Engineer: The target is GrdX from Coprothermobacter: MVVTNNKKVLETYPNQVQFIEGSVLDVFLQCEQLLKEGYDLVTHPLSGNLQVSKTPFKSVVLERSNENVQPKSLELIRLCIEKVKEGQPISYPDAVLEDFAFLDLELIKEPLEELL

The starting design is a 94-residue minibinder: RRRRRRREGLSEEERIERYLRRLLKMMRVQLKYVDENDDDEADEIAADLKEIMMKLFERRYGKEASKKAREAFRKFLREYRERRRRKKEKKKQQ

Predicted complex (target, then binder):
Amino acid sequence: MVVTNNKKVLETYPNQVQFIEGSVLDVFLQCEQLLKEGYDLVTHPLSGNLQVSKTPFKSVVLERSNENVQPKSLELIRLCIEKVKEGQPISYPDAVLEDFAFLDLELIKEPLEELL
Amino acid sequence: RRRRRRREGLSEEERIERYLRRLLKMMRVQLKYVDENDDDEADEIAADLKEIMMKLFERRYGKEASKKAREAFRKFLREYRERRRRKKEKKKQQ
């Protein structure tokens, strides 16, 4: 399963997506909730973009675990939440938004398809 | 499925080149917003971005094709560092 605000990811994997109409912060908050419900991270939420506060799109691949909460994953997503809150929003031209959406999709293709 | 049917206009080498150019573009975009006043951090971020893009390229096209891309990423880093150095020399003259 992938949690994302990226419509390219929704279009490519419509049956694997929990789509978020919102910001990267909203994506990470949903990931935190899922981690509390027994999911675990498959992809690193900082993967492919070291400045998560500056990307307009983010996708995170999760899988159901043995229902034990993973403290390191929770710590990681909470650090990502703080990094996003510390950042300043950037307004990008549409062509650049398209390229961010492309990169985000590329980062999760292989991890997601390995779970299928 | 018909939307994903291949077109005869692009060779595999042309597709690889387009993918490489998009990755290099994304490096430029992300580095545009790095704090240039912190040289060590700027160089660290640029090197990390290169490693990430190299991994994406290698996963998509394999190690043989990534030999051709490696020089492009190295050239990008050299040009980025040179551009920052020239900007600093300009500021010293002002």

How does it sit?

Analyst: Both structures and binding effects here are computed estimates, untested by experiment. The binder's first helix lies along target Asp99, Phe100, Phe102 and Leu103. Its second covers target Leu50 and Leu107, with salt bridges to Glu106 and Glu110. Each round mutates the best binder so far, the parent.

Engineer: Take Y19H with L49M. Tyr19 contacts target Phe102 and hydrogen-bonds to Glu106, while Leu49 grazes target Leu50. Upgrade or downgrade?

Analyst: A large predicted downgrade. The variant cannot be placed reliably, so contacts offer no explanation.

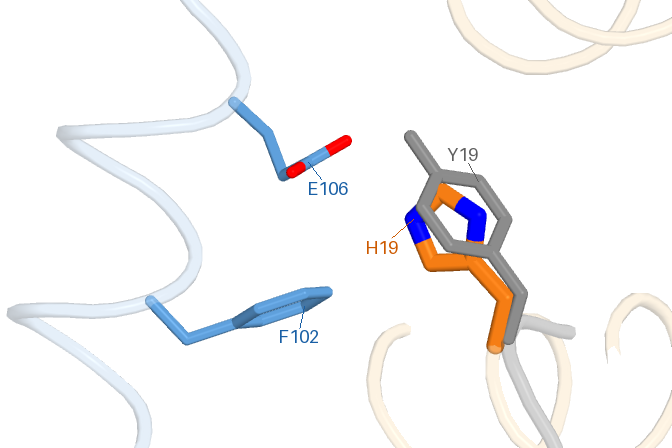
Y19H on the parent's pose, with the old side chain gray, the new orange, and target Phe102 and Glu106 blue. Only one of the repeated predictions is pictured each time, with dashes for its possible hydrogen bonds; the discussion ignores those that don't recur across predictions.

Engineer: Gln30 touches target Phe100 and hydrogen-bonds to Gln51's backbone; Ile45 brushes target Leu50 and Gln51. Should Q30I with I45L enhance or reduce affinity?

Analyst: It is expected to enhance it, and both carry forward. The pose shifts: Ile30 rests on target Phe100, Leu45 skims Gln51, and binder Tyr33 gains target Ser91 and Pro93. Binder Tyr19 and Arg22 lose their polar links. Nonpolar packing may compensate, but neither mutation earns credit alone.

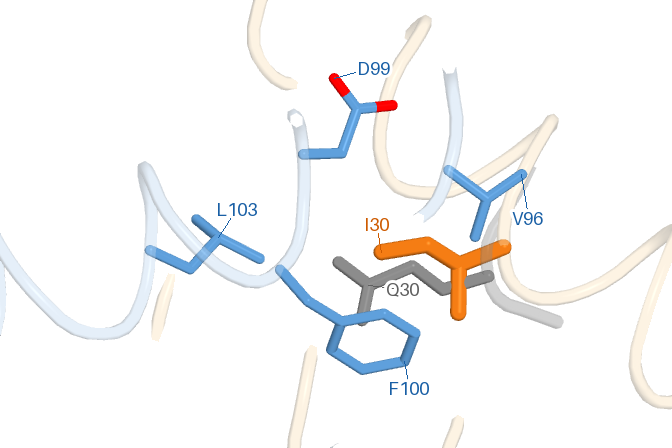
Q30I near target Val96, Asp99 and Phe100, with the old binder laid onto the new pose.

Engineer: Ile52 lies against target Asn49, Leu50 and Leu107. Does I52E improve complementarity?

Analyst: No, predicted binding worsens sharply. Glu52 touches target Gly48 and Leu107 and hydrogen-bonds to Asn49's backbone, but loses Leu50. Burying a charge among leucines probably costs more than that bond repays.

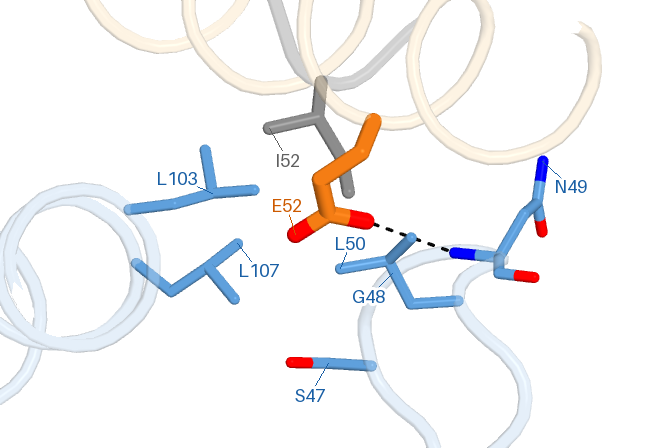
I52E beside target Gly48, Asn49, Leu50 and Leu107.

Engineer: Val29 only grazes target Val96 and Asp99. Does V29P bind better than the parent?

Analyst: No, modeled binding declines steeply. Pro29 just reaches target Val96, and binder Ile52 loses target Leu107. Proline lacks the backbone hydrogen a helix uses for bonding, so it may distort the first helix.

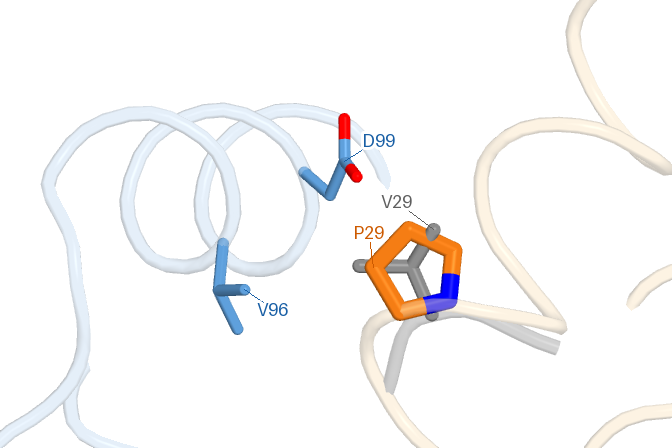
V29P beside target Val96 and Asp99.

Engineer: Met26 contacts target Asp99, Phe102 and Leu103. Is M26A tolerated without losing affinity?

Analyst: Yes, predicted affinity even improves, making this the parent. Ala26 keeps only Asp99, but binder Tyr19 and Arg22 regain their links to target Glu106 and Asp99, and binder Leu23 meets target Phe102. A smaller side chain may let the helix settle closer.

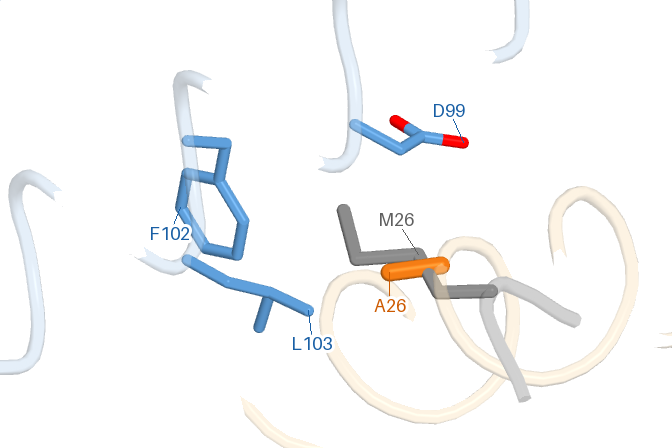
M26A beside target Asp99, Phe102 and Leu103.

Engineer: Glu44 brushes target Gln51, Asp48 skims the target's loop from Gly48 to Leu50, and Glu51 has no lasting contact. Do E44D, D48N and E51M make a better binder?

Analyst: No, it is predicted to be much the same, so the parent stays. Asn48 hydrogen-bonds to target Asn49's backbone and binder Asp39 pairs with target Lys54, while Asp44 and Met51 remain marginal. Such polar gains may merely replace bonds to water.

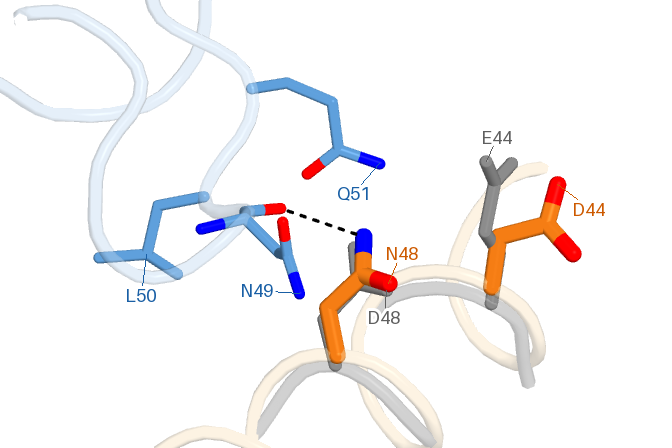
D48N and E44D near target Asn49, Leu50 and Gln51.

Engineer: Next come R22K, E41K and M53F. Arg22 pairs with target Asp99 and touches Phe102, Glu41 pairs with target Lys54, and Met53 contacts target Leu103. Upgrade or downgrade?

Analyst: A severe predicted downgrade, with no trustworthy placement. Lys41 might repel target Lys54, but the three effects cannot be separated.

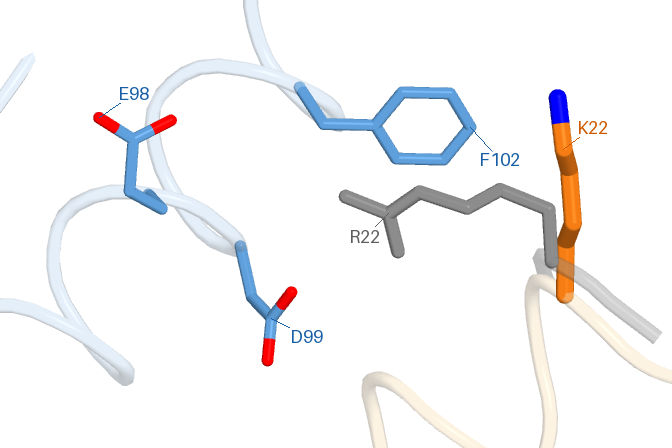
R22K near target Glu98, Asp99 and Phe102.

Engineer: Arg7 sits in a loop without a steady target partner. Is R7E expected to enhance or reduce affinity?

Analyst: Expected to do neither, and it is not kept. Binder Ile52 picks up target Asn49, but Glu7 stays unengaged, which probably explains why reversing its charge matters little.

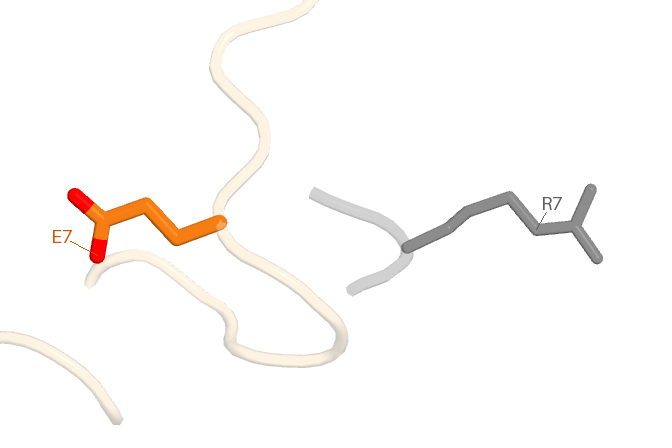
R7E, with the old binder laid onto the new pose and no target residue nearby.

Engineer: Ala26 rests on target Asp99. Does A26H improve the fit?

Analyst: No, computed binding is far worse. His26 hydrogen-bonds to target Asp99 and reaches Phe102, but binder Lys25 loses its Asp99 salt bridge and binder Val29 loses target Val96. As with methionine, bulk here seems to cost the neighbors their contacts.

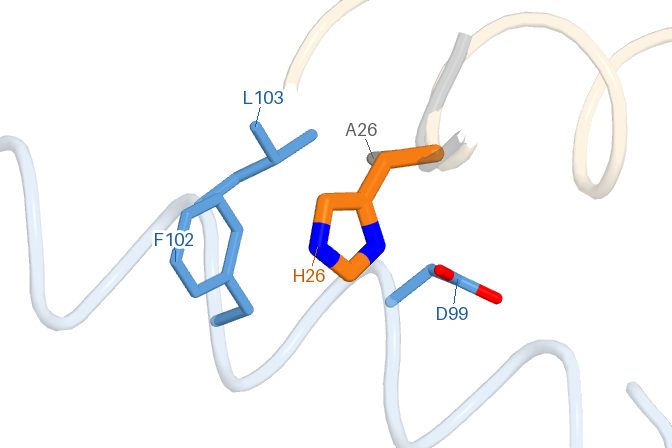
A26H beside target Asp99, Phe102 and Leu103.

Engineer: Ile30 contacts target Asp99 and Phe100; Glu51 has no regular partner. Does I30F with E51D improve on the parent?

Analyst: No, predicted binding falls greatly. Phe30 reaches target Leu50, Phe100 and Leu103, and Asp51 stays unengaged. Binder Val29 loses target Asp99, and binder Tyr33 its bond to Ser91. The ring may wedge the helix away, though E51D could contribute.

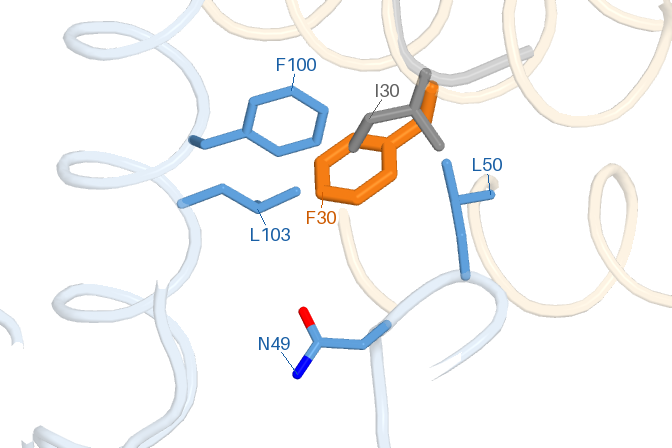
I30F near target Leu50, Phe100 and Leu103, with the old binder laid onto the new pose.

Engineer: Leu49 only just reaches target Leu103. Is L49E tolerated?

Analyst: No, much predicted affinity is lost. Glu49 grazes target Asn49 and Leu103, and binder Lys25 loses its packing against target Asp99. These small changes hardly explain the drop; leucine may support the binder's own core.

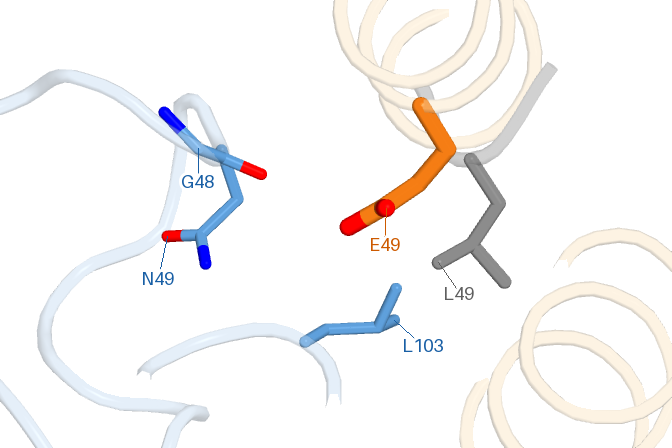
L49E near target Gly48, Asn49 and Leu103.

Engineer: Tyr19 hydrogen-bonds to target Glu106, Leu49 brushes target Leu103, and Glu51 remains free. Do Y19E, L49H and E51K make a better binder?

Analyst: No, a far worse one by prediction, lacking a dependable pose. Glu19 could repel target Glu106, and His49 could disturb hydrophobic packing, but neither is isolated.

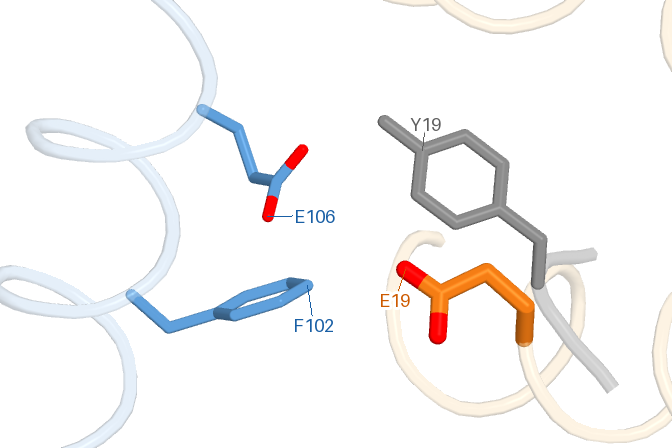
Y19E near target Phe102 and Glu106.

Engineer: Tyr33 lies against target Tyr92, Pro93 and Val96 and hydrogen-bonds to Ser91's backbone. Is Y33F an upgrade or a downgrade?

Analyst: Neither, a predicted sideways move, so tyrosine stays. Phe33 keeps the packing without the hydrogen bond, suggesting the ring matters more than the hydroxyl.

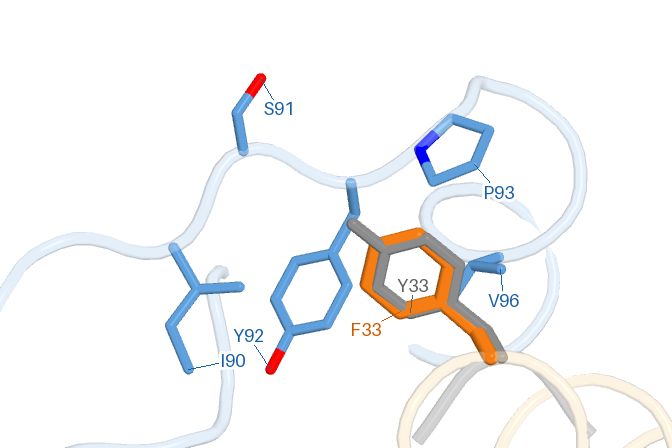
Y33F beside target Ser91, Tyr92, Pro93 and Val96.

Engineer: Arg2 has no stable contact, Val29 now sits against target Val96 and Asp99, and Met53 against target Leu103. Should R2E, V29N and M53F enhance or reduce affinity?

Analyst: They are expected to reduce it. Glu2 stays free and Phe53 keeps Leu103, while Asn29 trades its packing for a hydrogen bond to target Asp99. Losing valine's nonpolar surface is plausibly costly, though the other mutations may share the blame.

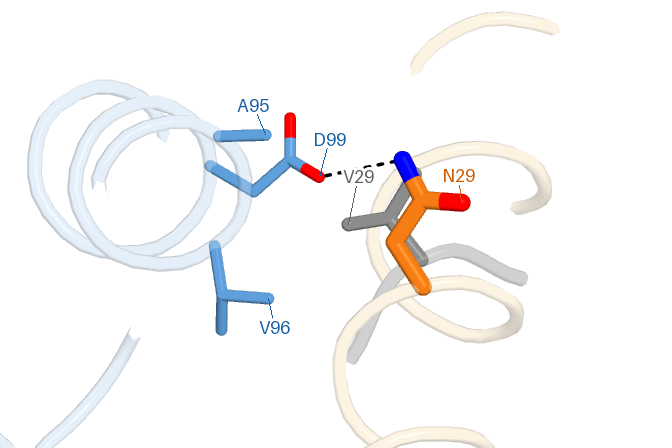
V29N near target Ala95, Val96 and Asp99.

Engineer: Asp38, in a binder loop, pairs with target Lys54. Asp43 has no steady partner, and Glu44 skims target Gln51. Do D38H, D43Y and E44A improve complementarity?

Analyst: Yes, predicted binding improves, and all three carry forward. His38 and binder Glu41 now touch target Ile90, and binder Asp48 gains target Leu50 and a hydrogen bond to Gln51's backbone. Tyr43 and Ala44 add no contacts. The extra packing may outweigh the lost salt bridge, but credit belongs to the set.

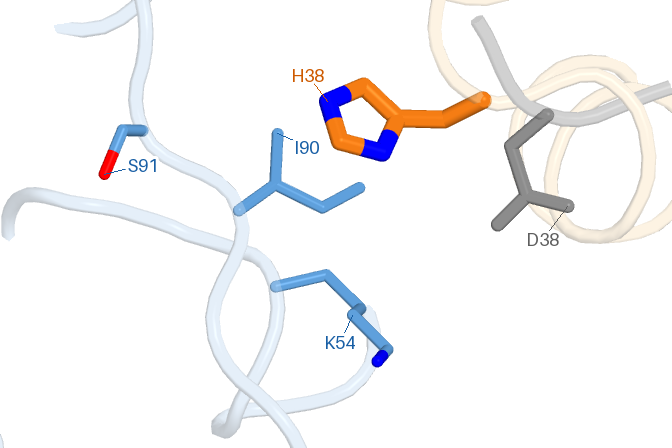
D38H near target Lys54, Ile90 and Ser91.

Engineer: Leu56, on the second helix, contacts target Glu106 and Leu107. Does L56I bind better than the parent?

Analyst: Yes, modeled binding improves, and it becomes the parent. Ile56 keeps both contacts and adds target Leu103. Branching nearer the backbone probably fits this hydrophobic patch more snugly.

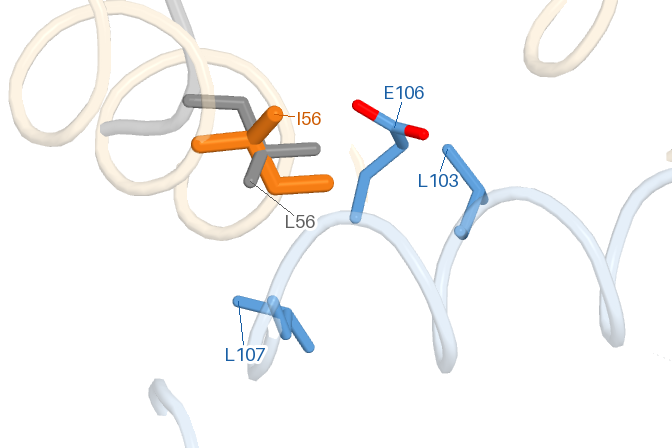
L56I beside target Leu103, Glu106 and Leu107.

Engineer: Lys25 pairs with target Asp99, Glu41 pairs with target Lys54 and touches Ile90, and Asp48 contacts target Asn49 and Leu50. Are K25H, E41Q and D48S tolerated?

Analyst: Yes, with predicted affinity about unchanged, so the parent stays. His25 and Ser48 make only glancing contact, while Gln41 keeps its packing. Both salt bridges vanish, suggesting they contribute little overall.

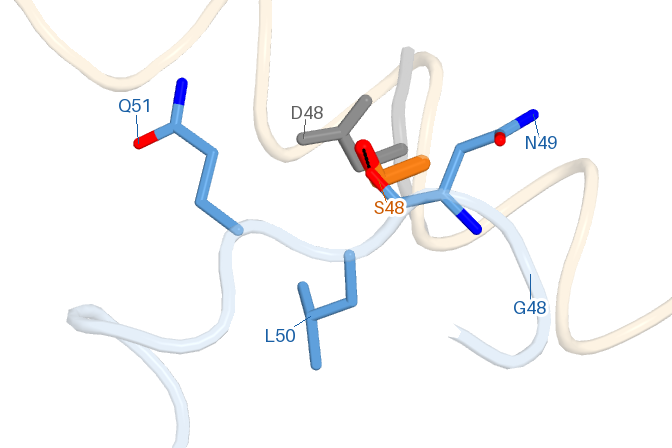
D48S near target Gly48, Asn49, Leu50 and Gln51.

Engineer: Which design is best overall?

Analyst: The one carrying M26A, Q30I, D38H, D43Y, E44A, I45L and L56I. It is predicted to bind far better than the start, with a confidently modeled interface: RRRRRRREGLSEEERIERYLRRLLKAMRVILKYVDENHDDEAYALAADLKEIMMKIFERRYGKEASKKAREAFRKFLREYRERRRRKKEKKKQQ

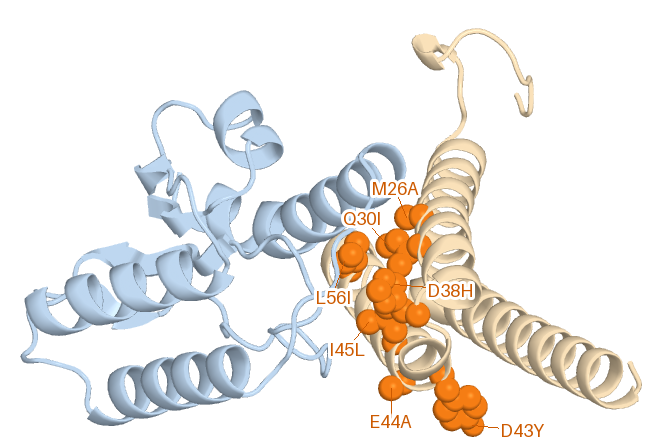
The final complex, with the target pale blue, the binder pale orange and the changed side chains as orange spheres.

Engineer: What does this target want from a binder?

Analyst: The predictions favor closely fitted nonpolar side chains over target Leu50, Val96, Phe100, Leu103 and Leu107. On the binder's first helix, that means a small Ala26, compact Val29 and Ile30, and an aromatic ring at 33. On the second, it means Ile52 and Ile56, with Leu49 retained despite its slight contact.

Around that patch, the best design keeps binder Tyr19 and Arg22 facing target Glu106 and Asp99, and binder His38 against target Ile90, though none is varied alone. Binder positions 25, 41 and 48 appear more forgiving.

The predictions disfavor negative charge at binder positions 49 and 52, proline at 29, and bulk at 26 and possibly 30. A new hydrogen bond seldom appears to repay the packing it displaces.